Q: What is the target, and where does the binder sit on it?

A: It is an HD domain protein from Eubacteriales, possibly a single domain of the full protein. The site spans helices and loops, mixing aromatic side chains with polar and charged ones.

Q: The target sequence is: MIEAITLKMIQHSQGNRHDIQHFLKVWVYARTIGLAEKLNDEKQKILEIAALCHDIACPFCRQKDGRALGEDQEREGAKMIPAFLAEFNLTPGEIERIAYLVGHHHHPESIDDLDYQILIEADYLVNADEAGYELNAIVVFGKPFFRTTTGKQILKEMYFKEGAQ

The starting design, an 86-residue minibinder, is: GKYKGYTKSELLDILDRLKAEGKSDEELVEVAVELGNVAMREAERKGHSPYIAAHMMLRQLLDAGMITPEVMRMALRELYDAIMAQ

Co-folded model of the target and the binder:
């Protein structure tokens, strides 16, 4: 199932290699953190699919007027999820949760469970590296996103150990 | 500064215009920083982390293509410096 959703997301990205690399990296971090934190199988499945699909609206919003705000991206993404995932063997409750995560991934104040927390951490790890955030910015603006032991350890290994680049 | 007192909607319109006019990264950073400040003030009123809110505002601008990674990095640095000066 994950491989089929991944292939559909790659097709959906309309040749944008940056977007493709982004959601693949978010998925691997989210999967790694979820497994290390002992997420149950149901939450792990929801998390991994949400990580792959979290930016589903980005291609659509870029074509519309050439600008899209996070609130619009989240709202449009949450609307797209049911139809996008309909062909896969997922329950309505699973699809509803994935749509919720996609529709709120820019609102960490709304974190209600560990699947959502891990998605936020995984997305931050990828974004910080892709945009080249300075260490001081990570300390002040990035560290507050991290609650899991695994996510904190990854952030520490990448940025706060001797020899980190 | 120059953009203090503008609403979020006004700042977004200004940013879009400056980008379309090909203005310098420094000019785009000024608007992006003020959008970060607006997000911080709104978060504080709601009892949420202003630091998370500032970051999420700039992330949304980056994702929408309204700023570049370099402008994002510069804006985060200016917000950090302003916080440390308090």
């Amino acid at each position: 199932m994950i491989e089929a959703i991944t292939l559909k997301m790659i097709q959906h990205s309309q040749g944008n290699r940056h977007d493709i690399q982004h959601f693949l990296k978010v998925w691997v971090y989210a999967r790694t953190i979820g497994l290390a934190e002992k997420l149950n199988d149901e939450k792990q499945k929801i998390l991994e699919i949400a990580a792959l699909c979290h930016d589903i609206a980005c291609p659509f919003c870029r074509q519309k007027d050439g600008r899209a705000l996070g609130e619009d991206q989240e709202r449009e993404g949450a609307k797209m999820i049911p139809a996008f995932l309909a062909e896969f063997n997922l329950t309505p409750g699973e699809i509803e949760r994935i749509a919720y995560l996609v529709g709120h991934h820019h609102h960490p104040e709304s974190i209600d469970d560990l699947d959502y927390q891990i998605l936020i951490e995984a997305d931050y790890l990828v974004n910080a590296d892709e945009a080249g955030y300075e260490l001081n910015a990570i300390v002040v603006f990035g560290k507050p996103f991290f609650r899991t032991t695994t996510g904190k350890q990854i952030l520490k290994e990448m940025y706060f150990k001797e020899g980190a680049q | 500064g120059k953009y203090k007192g503008y609403t979020k909607s006004e700042l977004l319109d200004i940013l879009d215009r400056l980008k379309a006019e090909g203005k310098s990264d420094e000019e785009l950073v000024e608007v992006a920083v003020e959008l970060g400040n607006v997000a911080m003030r709104e978060a504080e009123r709601k009892g949420h982390s202003p630091y998370i809110a500032a970051h999420m505002m700039l992330r949304q601008l980056l994702d929408a293509g309204m700023i570049t990674p370099e402008v994002m990095r510069m804006a985060l640095r200016e917000l950090y410096d302003a916080i440390m000066a308090q």

What are the effects of the edits based on?

A: Structures and outcomes alike are computed predictions, judged at the interface, rather than measurements.

Q: The starting design is the current lead. Does His55Gly leave its affinity intact?

A: Yes, predicted affinity is about the same, so the lead stays. In the binder's third helix, His55 rests against target Tyr124, Tyr133 and Phe145, whereas glycine only grazes target Phe141. That suggests the histidine ring brings little net benefit.

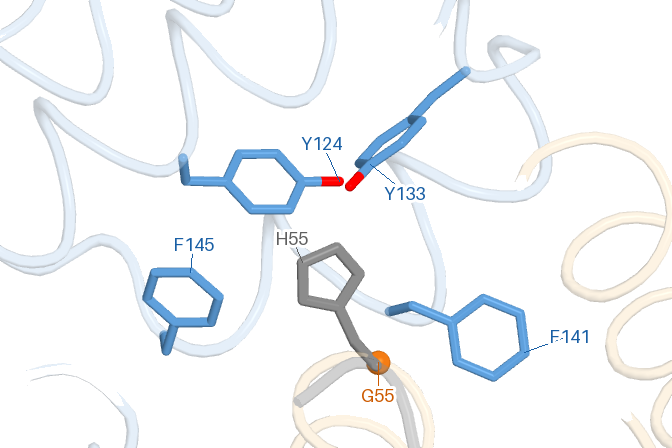
His55Gly, with the old side chain in gray, the new residue in orange, and target Tyr124, Tyr133, Phe141 and Phe145 in blue. Throughout, dashed lines are the polar contacts of just the one model drawn; the text counts only contacts that most of the models share.

Q: Is binding impaired by Leu12Arg?

A: No, it is predicted to be preserved, and the lead is unchanged. Either residue, in the binder's first helix, lies against target Leu69. Arginine's hydrocarbon stem may stand in for leucine.

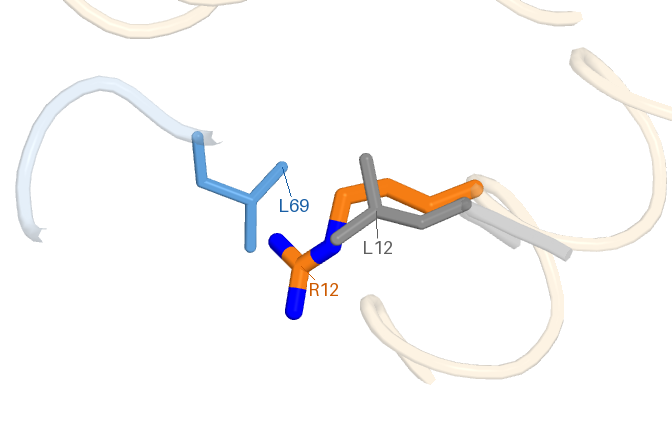
Leu12Arg beside target Leu69.

Q: How does the His55Asn mutant stack up against the current lead?

A: Ahead of it in the predictions, so it becomes the lead. Of histidine's target partners, asparagine keeps only Phe145. Elsewhere, binder Gln60 gains a hydrogen bond to the backbone of target Gly70, and binder Arg73 meets target Gly132. A compact polar residue may let the helix settle better while retaining packing that glycine cannot offer.

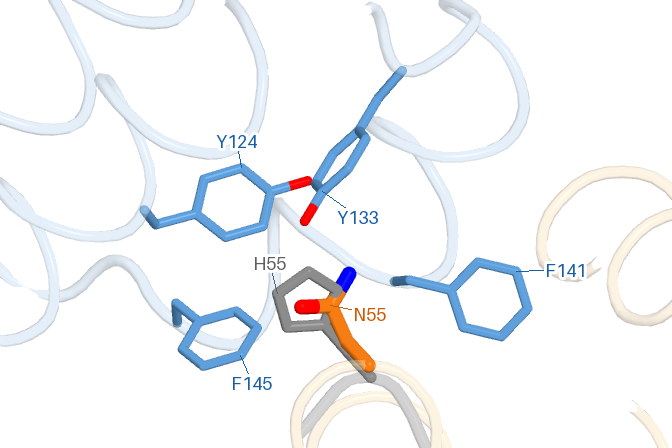
His55Asn among target Tyr124, Tyr133, Phe141 and Phe145.

Q: How would binding shift if the binder took on Leu76Phe?

A: It is predicted to weaken greatly, and leucine stays. Leu76, in the binder's fourth helix, nestles against target Tyr133, Ala137 and Phe141. The mutant cannot be placed reliably on the target, so there are no contacts to explain the result.

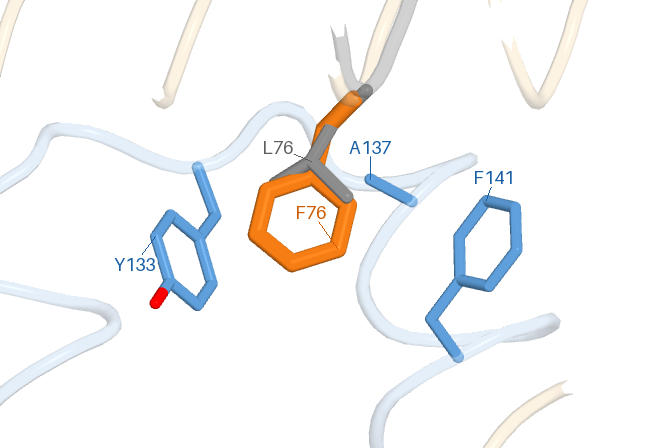
Leu76Phe with target Tyr133, Ala137 and Phe141.

Q: Is Arg59Gln a gain-of-affinity edit?

A: Yes, predicted affinity improves greatly, making His55Asn+Arg59Gln the current lead. Arg59, in the binder's third helix, touches and hydrogen-bonds to target Asn127. Glutamine still touches that residue but bonds to target Tyr133 instead, and binder Asn55 now bonds to target Tyr124 and Tyr133. Amides can both donate and accept hydrogen bonds, which probably suits these tyrosines. Binder Asp63 also no longer sits close to the like charge of target Asp55, which may help.

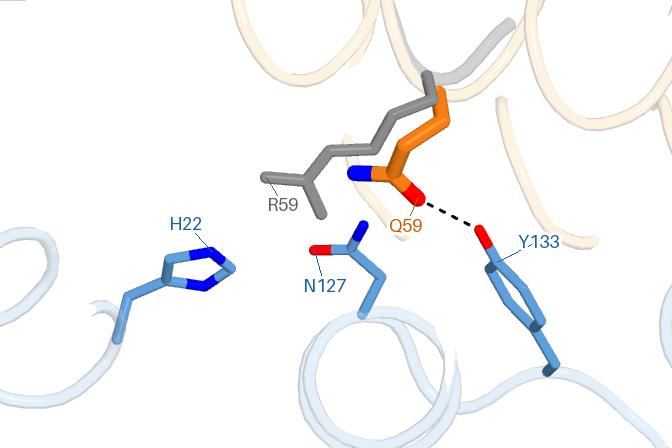
Arg59Gln with target His22, Asn127 and Tyr133.

Q: Does Arg77Glu leave affinity intact?

A: No, computed affinity drops, so the edit is set aside. Arg77, in the binder's fourth helix, forms a salt bridge with target Glu134. Glutamate puts a negative charge beside that acid, probably turning attraction into repulsion. Binder Asn55 also loses its bond to target Tyr124.

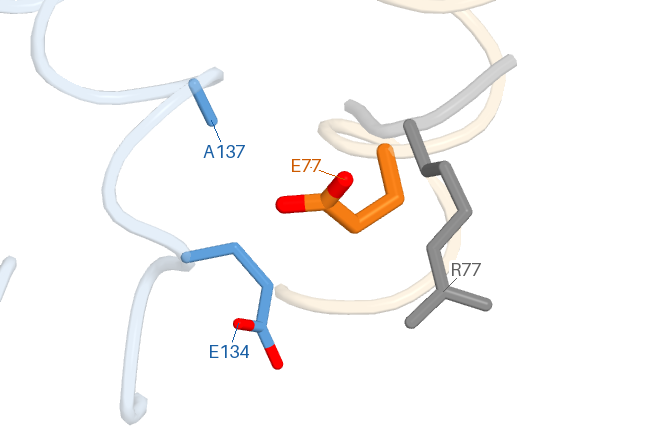
Arg77Glu near target Glu134 and Ala137.

Q: Is binding impaired by Gln60Met?

A: Yes, modelled binding is impaired, and glutamine stays. From the binder's third helix, both residues contact target Gly70 and His106, but only glutamine hydrogen-bonds to the Gly70 backbone. Methionine's side chain has no donor, which may account for the drop. Binder Leu12 also parts from target Leu69.

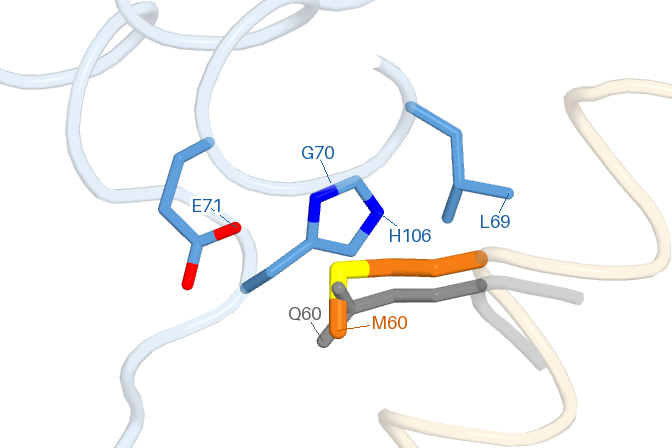
Gln60Met with target Leu69, Gly70, Glu71 and His106.

Q: How does the Ala54Leu mutant compare with the current lead?

A: Far behind it on predicted binding, so alanine remains. Both residues touch target Phe141 from the binder's third helix. With leucine, however, binder Leu79 loses contact with that ring, and binder Asn55 loses its bonds to target Tyr124 and Tyr133. The extra bulk seems to push its neighbours out of position.

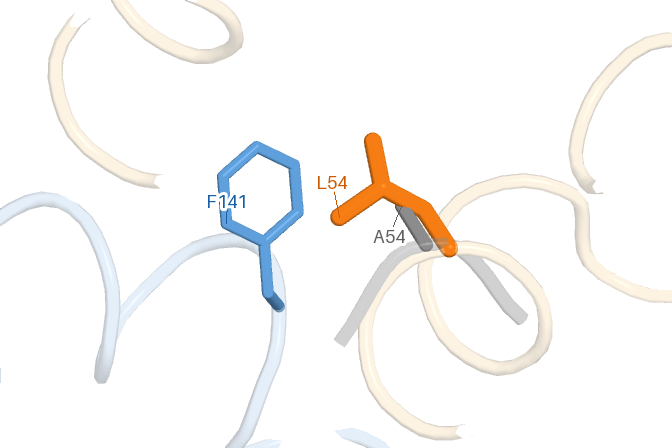
Ala54Leu beside target Phe141.

Q: How would binding shift with Tyr51Met?

A: It is expected to stay about the same, and the lead keeps tyrosine. Either side chain, on the binder's third helix, covers target Val140 and Phe141. Nonpolar surface may matter more here than a ring or a hydroxyl.

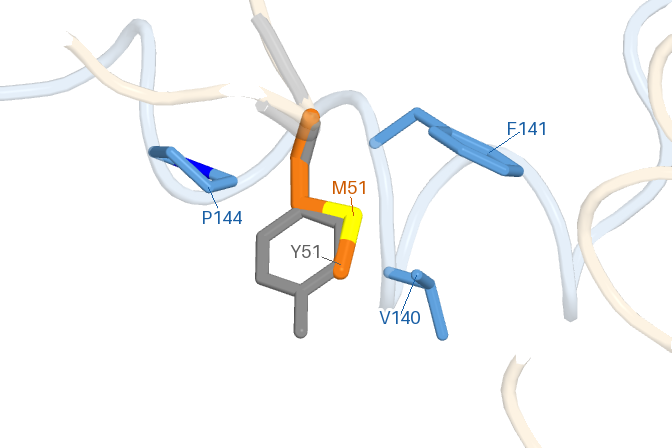
Tyr51Met with target Val140, Phe141 and Pro144.

Q: Does Ile52Met bring a gain in affinity?

A: No, predicted affinity is essentially unchanged, as is the lead. Like isoleucine, methionine reaches from the binder's third helix to target Pro108, Pro144 and Phe145. This patch appears to accept either hydrophobic shape. Binder Tyr80 picks up contact with target Phe141, without evident benefit.

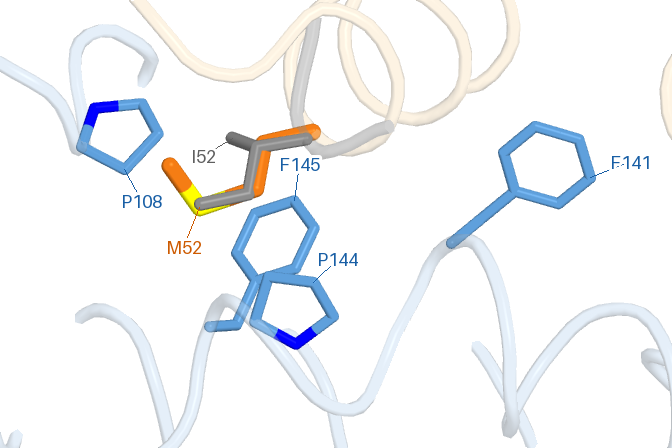
Ile52Met among target Pro108, Phe141, Pro144 and Phe145.

Q: Does affinity hold up under Leu76Ala?

A: No, it is predicted to fall sharply, and the edit is dropped. Where binder Leu76 spans target Tyr133, Ala137 and Phe141, alanine reaches only Tyr133. Hydrogen bonds also disappear between binder Asn55 and target Tyr124, binder Gln59 and target Tyr133, and binder Arg73 and the backbone of target Ala131. Underfilling this hydrophobic patch may unsettle the polar contacts around it.

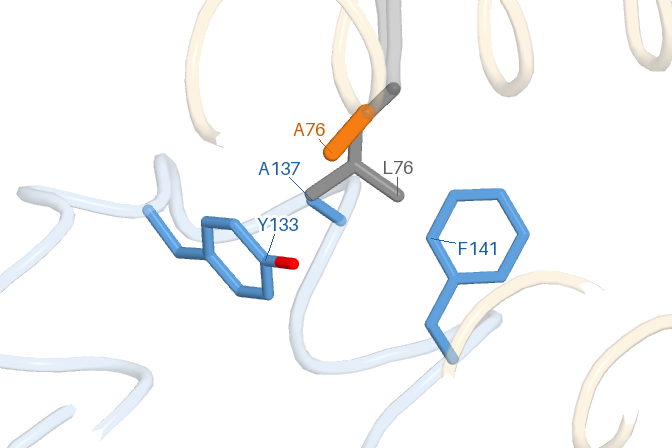
Leu76Ala with target Tyr133, Ala137 and Phe141.

Q: Is binding impaired by Asn55Val?

A: Yes, severely in the predictions, so asparagine stays. In the current lead, binder Asn55 bonds to target Tyr124 and Tyr133 while touching Phe141 and Phe145. Valine lies against target Tyr124 and both phenylalanines, but its side chain cannot hydrogen-bond. Packing alone apparently does not replace the bonds that arrive with binder Gln59.

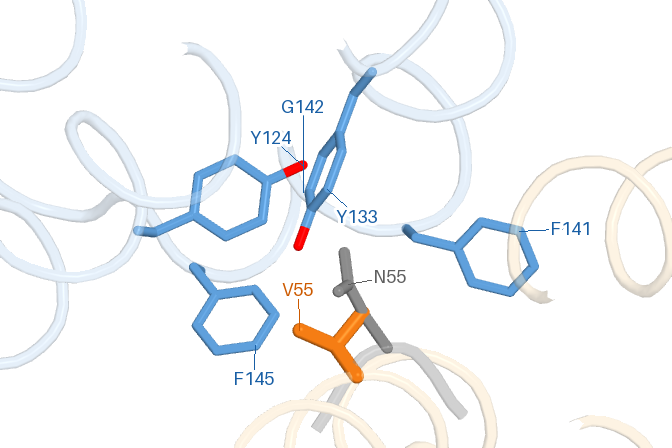
Asn55Val among target Tyr124, Tyr133, Phe141 and Phe145.

Q: How does the Asn55Tyr mutant stack up against the current lead?

A: Far behind on computed binding, and it is not kept. The new tyrosine contacts target Tyr124, Tyr133 and Phe145 and still bonds to Tyr133, but no longer to Tyr124. Binder Ala54 loses target Phe141, and binder Leu76 loses target Ala137. The large ring probably disturbs the fit, so size seems to matter alongside polarity.

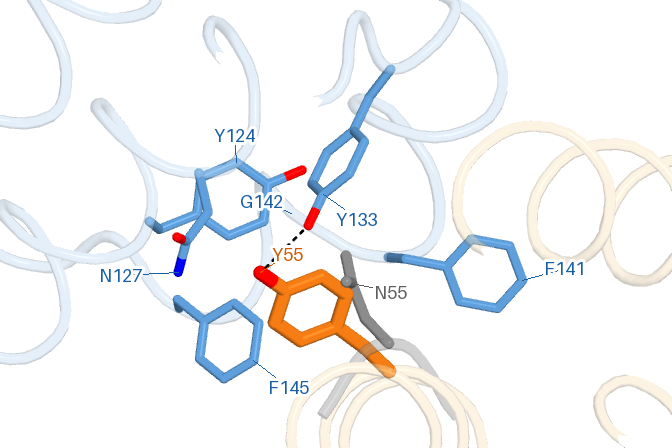
Asn55Tyr with target Tyr124, Asn127, Tyr133, Phe141 and Phe145.

Q: What would happen to binding if the binder took on Gln59Pro?

A: It is expected to weaken greatly, so glutamine remains. Binder Gln59 touches target Asn127 and bonds to target Tyr133, whereas the mutant has no dependable bound structure. Proline lacks both the side-chain amide and a backbone NH, so it may remove that bond and distort the binder's third helix.

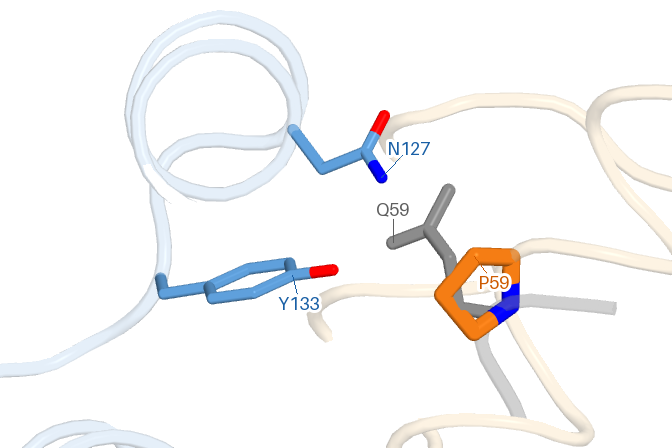
Gln59Pro near target Asn127 and Tyr133.

Q: Is Met56Ala a gain-of-affinity edit?

A: No, it greatly reduces predicted affinity and is left out. Met56 stretches from the binder's third helix across target His106, Pro108 and Phe145, while alanine only brushes His106. Binder Asn55 also loses its bonds to the target tyrosines. The long side chain probably both fills space and steadies its neighbour.

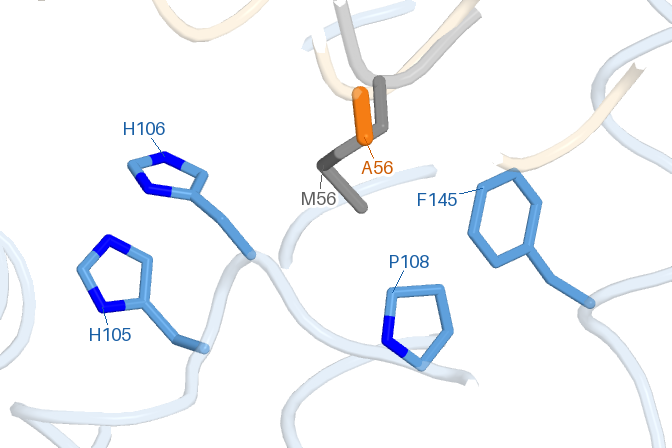
Met56Ala with target His105, His106, Pro108 and Phe145.

Q: Does Leu76Phe, now made on the current lead, leave affinity intact?

A: Predicted affinity actually increases, and this mutant becomes the lead. Phenylalanine keeps leucine's contacts with target Tyr133, Ala137 and Phe141, and its ring may fill that aromatic patch more fully. Binder Met72 gains contact with target Ala131, and binder Arg73 shifts its packing from target Gly132 to Glu134. This mutant differs from the earlier Leu76Phe mutant only by Arg59Gln, so the benefit appears to depend on that edit, though the earlier structure is too uncertain to show why.

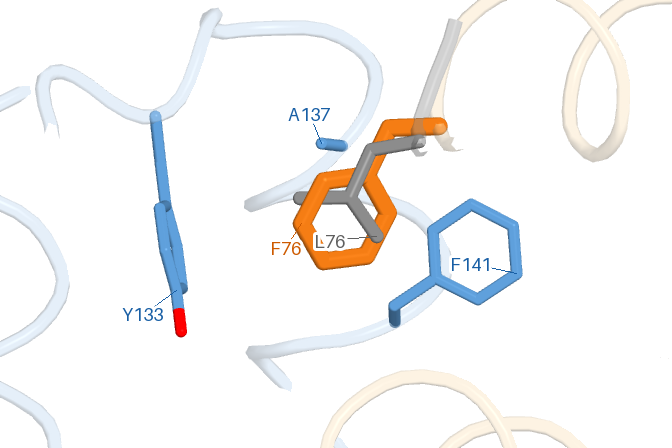
Leu76Phe beside target Tyr133, Ala137 and Phe141.

Q: Is binding impaired by Ile52Asn?

A: Yes, modelled binding is weaker, and isoleucine stays. Asparagine keeps contact with target Pro144 and Phe145 but loses Pro108. Since methionine is tolerated here, the likely problem is a polar side chain covering a nonpolar patch poorly.

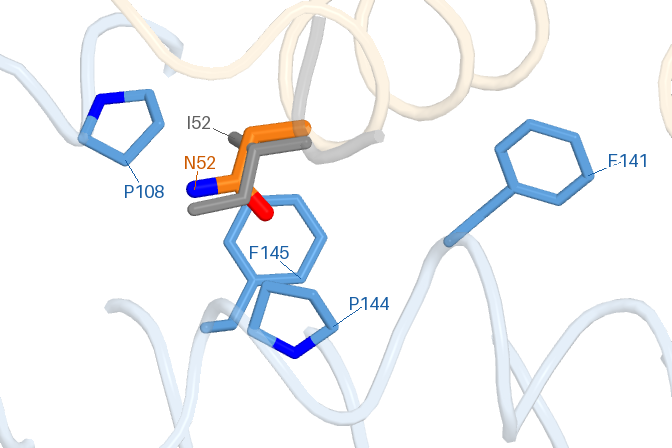
Ile52Asn among target Pro108, Phe141, Pro144 and Phe145.

Q: Which design comes out best overall?

A: His55Asn+Arg59Gln+Leu76Phe, which is predicted to bind far better than the start and has a confidently modelled interface.

Its sequence is: GKYKGYTKSELLDILDRLKAEGKSDEELVEVAVELGNVAMREAERKGHSPYIAANMMLQQLLDAGMITPEVMRMAFRELYDAIMAQ

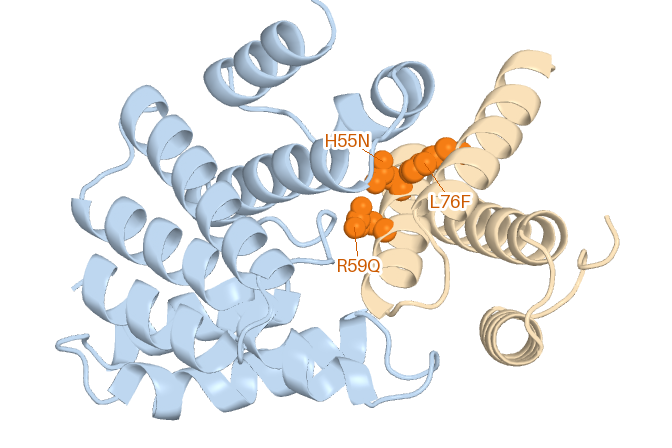
The whole final complex, with the target in pale blue, the binder in pale orange, and the His55Asn+Arg59Gln+Leu76Phe side chains as orange spheres.

Q: So what does this target want from a binder?

A: The predictions favor hydrophobic packing around a small polar core, carried mainly by the binder's third and fourth helices. That core is binder Asn55 and Gln59, whose amides bond to target Tyr133. Around it, they favor substantial hydrophobic residues on the binder: tyrosine or methionine at 51, isoleucine or methionine at 52, methionine at 56 and, with Gln59 present, phenylalanine at 76. They also favor a small residue at binder position 54, glutamine at 60, and a positive charge at 77 facing target Glu134.

On the binder, they argue against bulk at 54, valine or tyrosine at 55, trimming 56 or 76 to alanine, asparagine at 52, proline at 59, methionine at 60 and a negative charge at 77.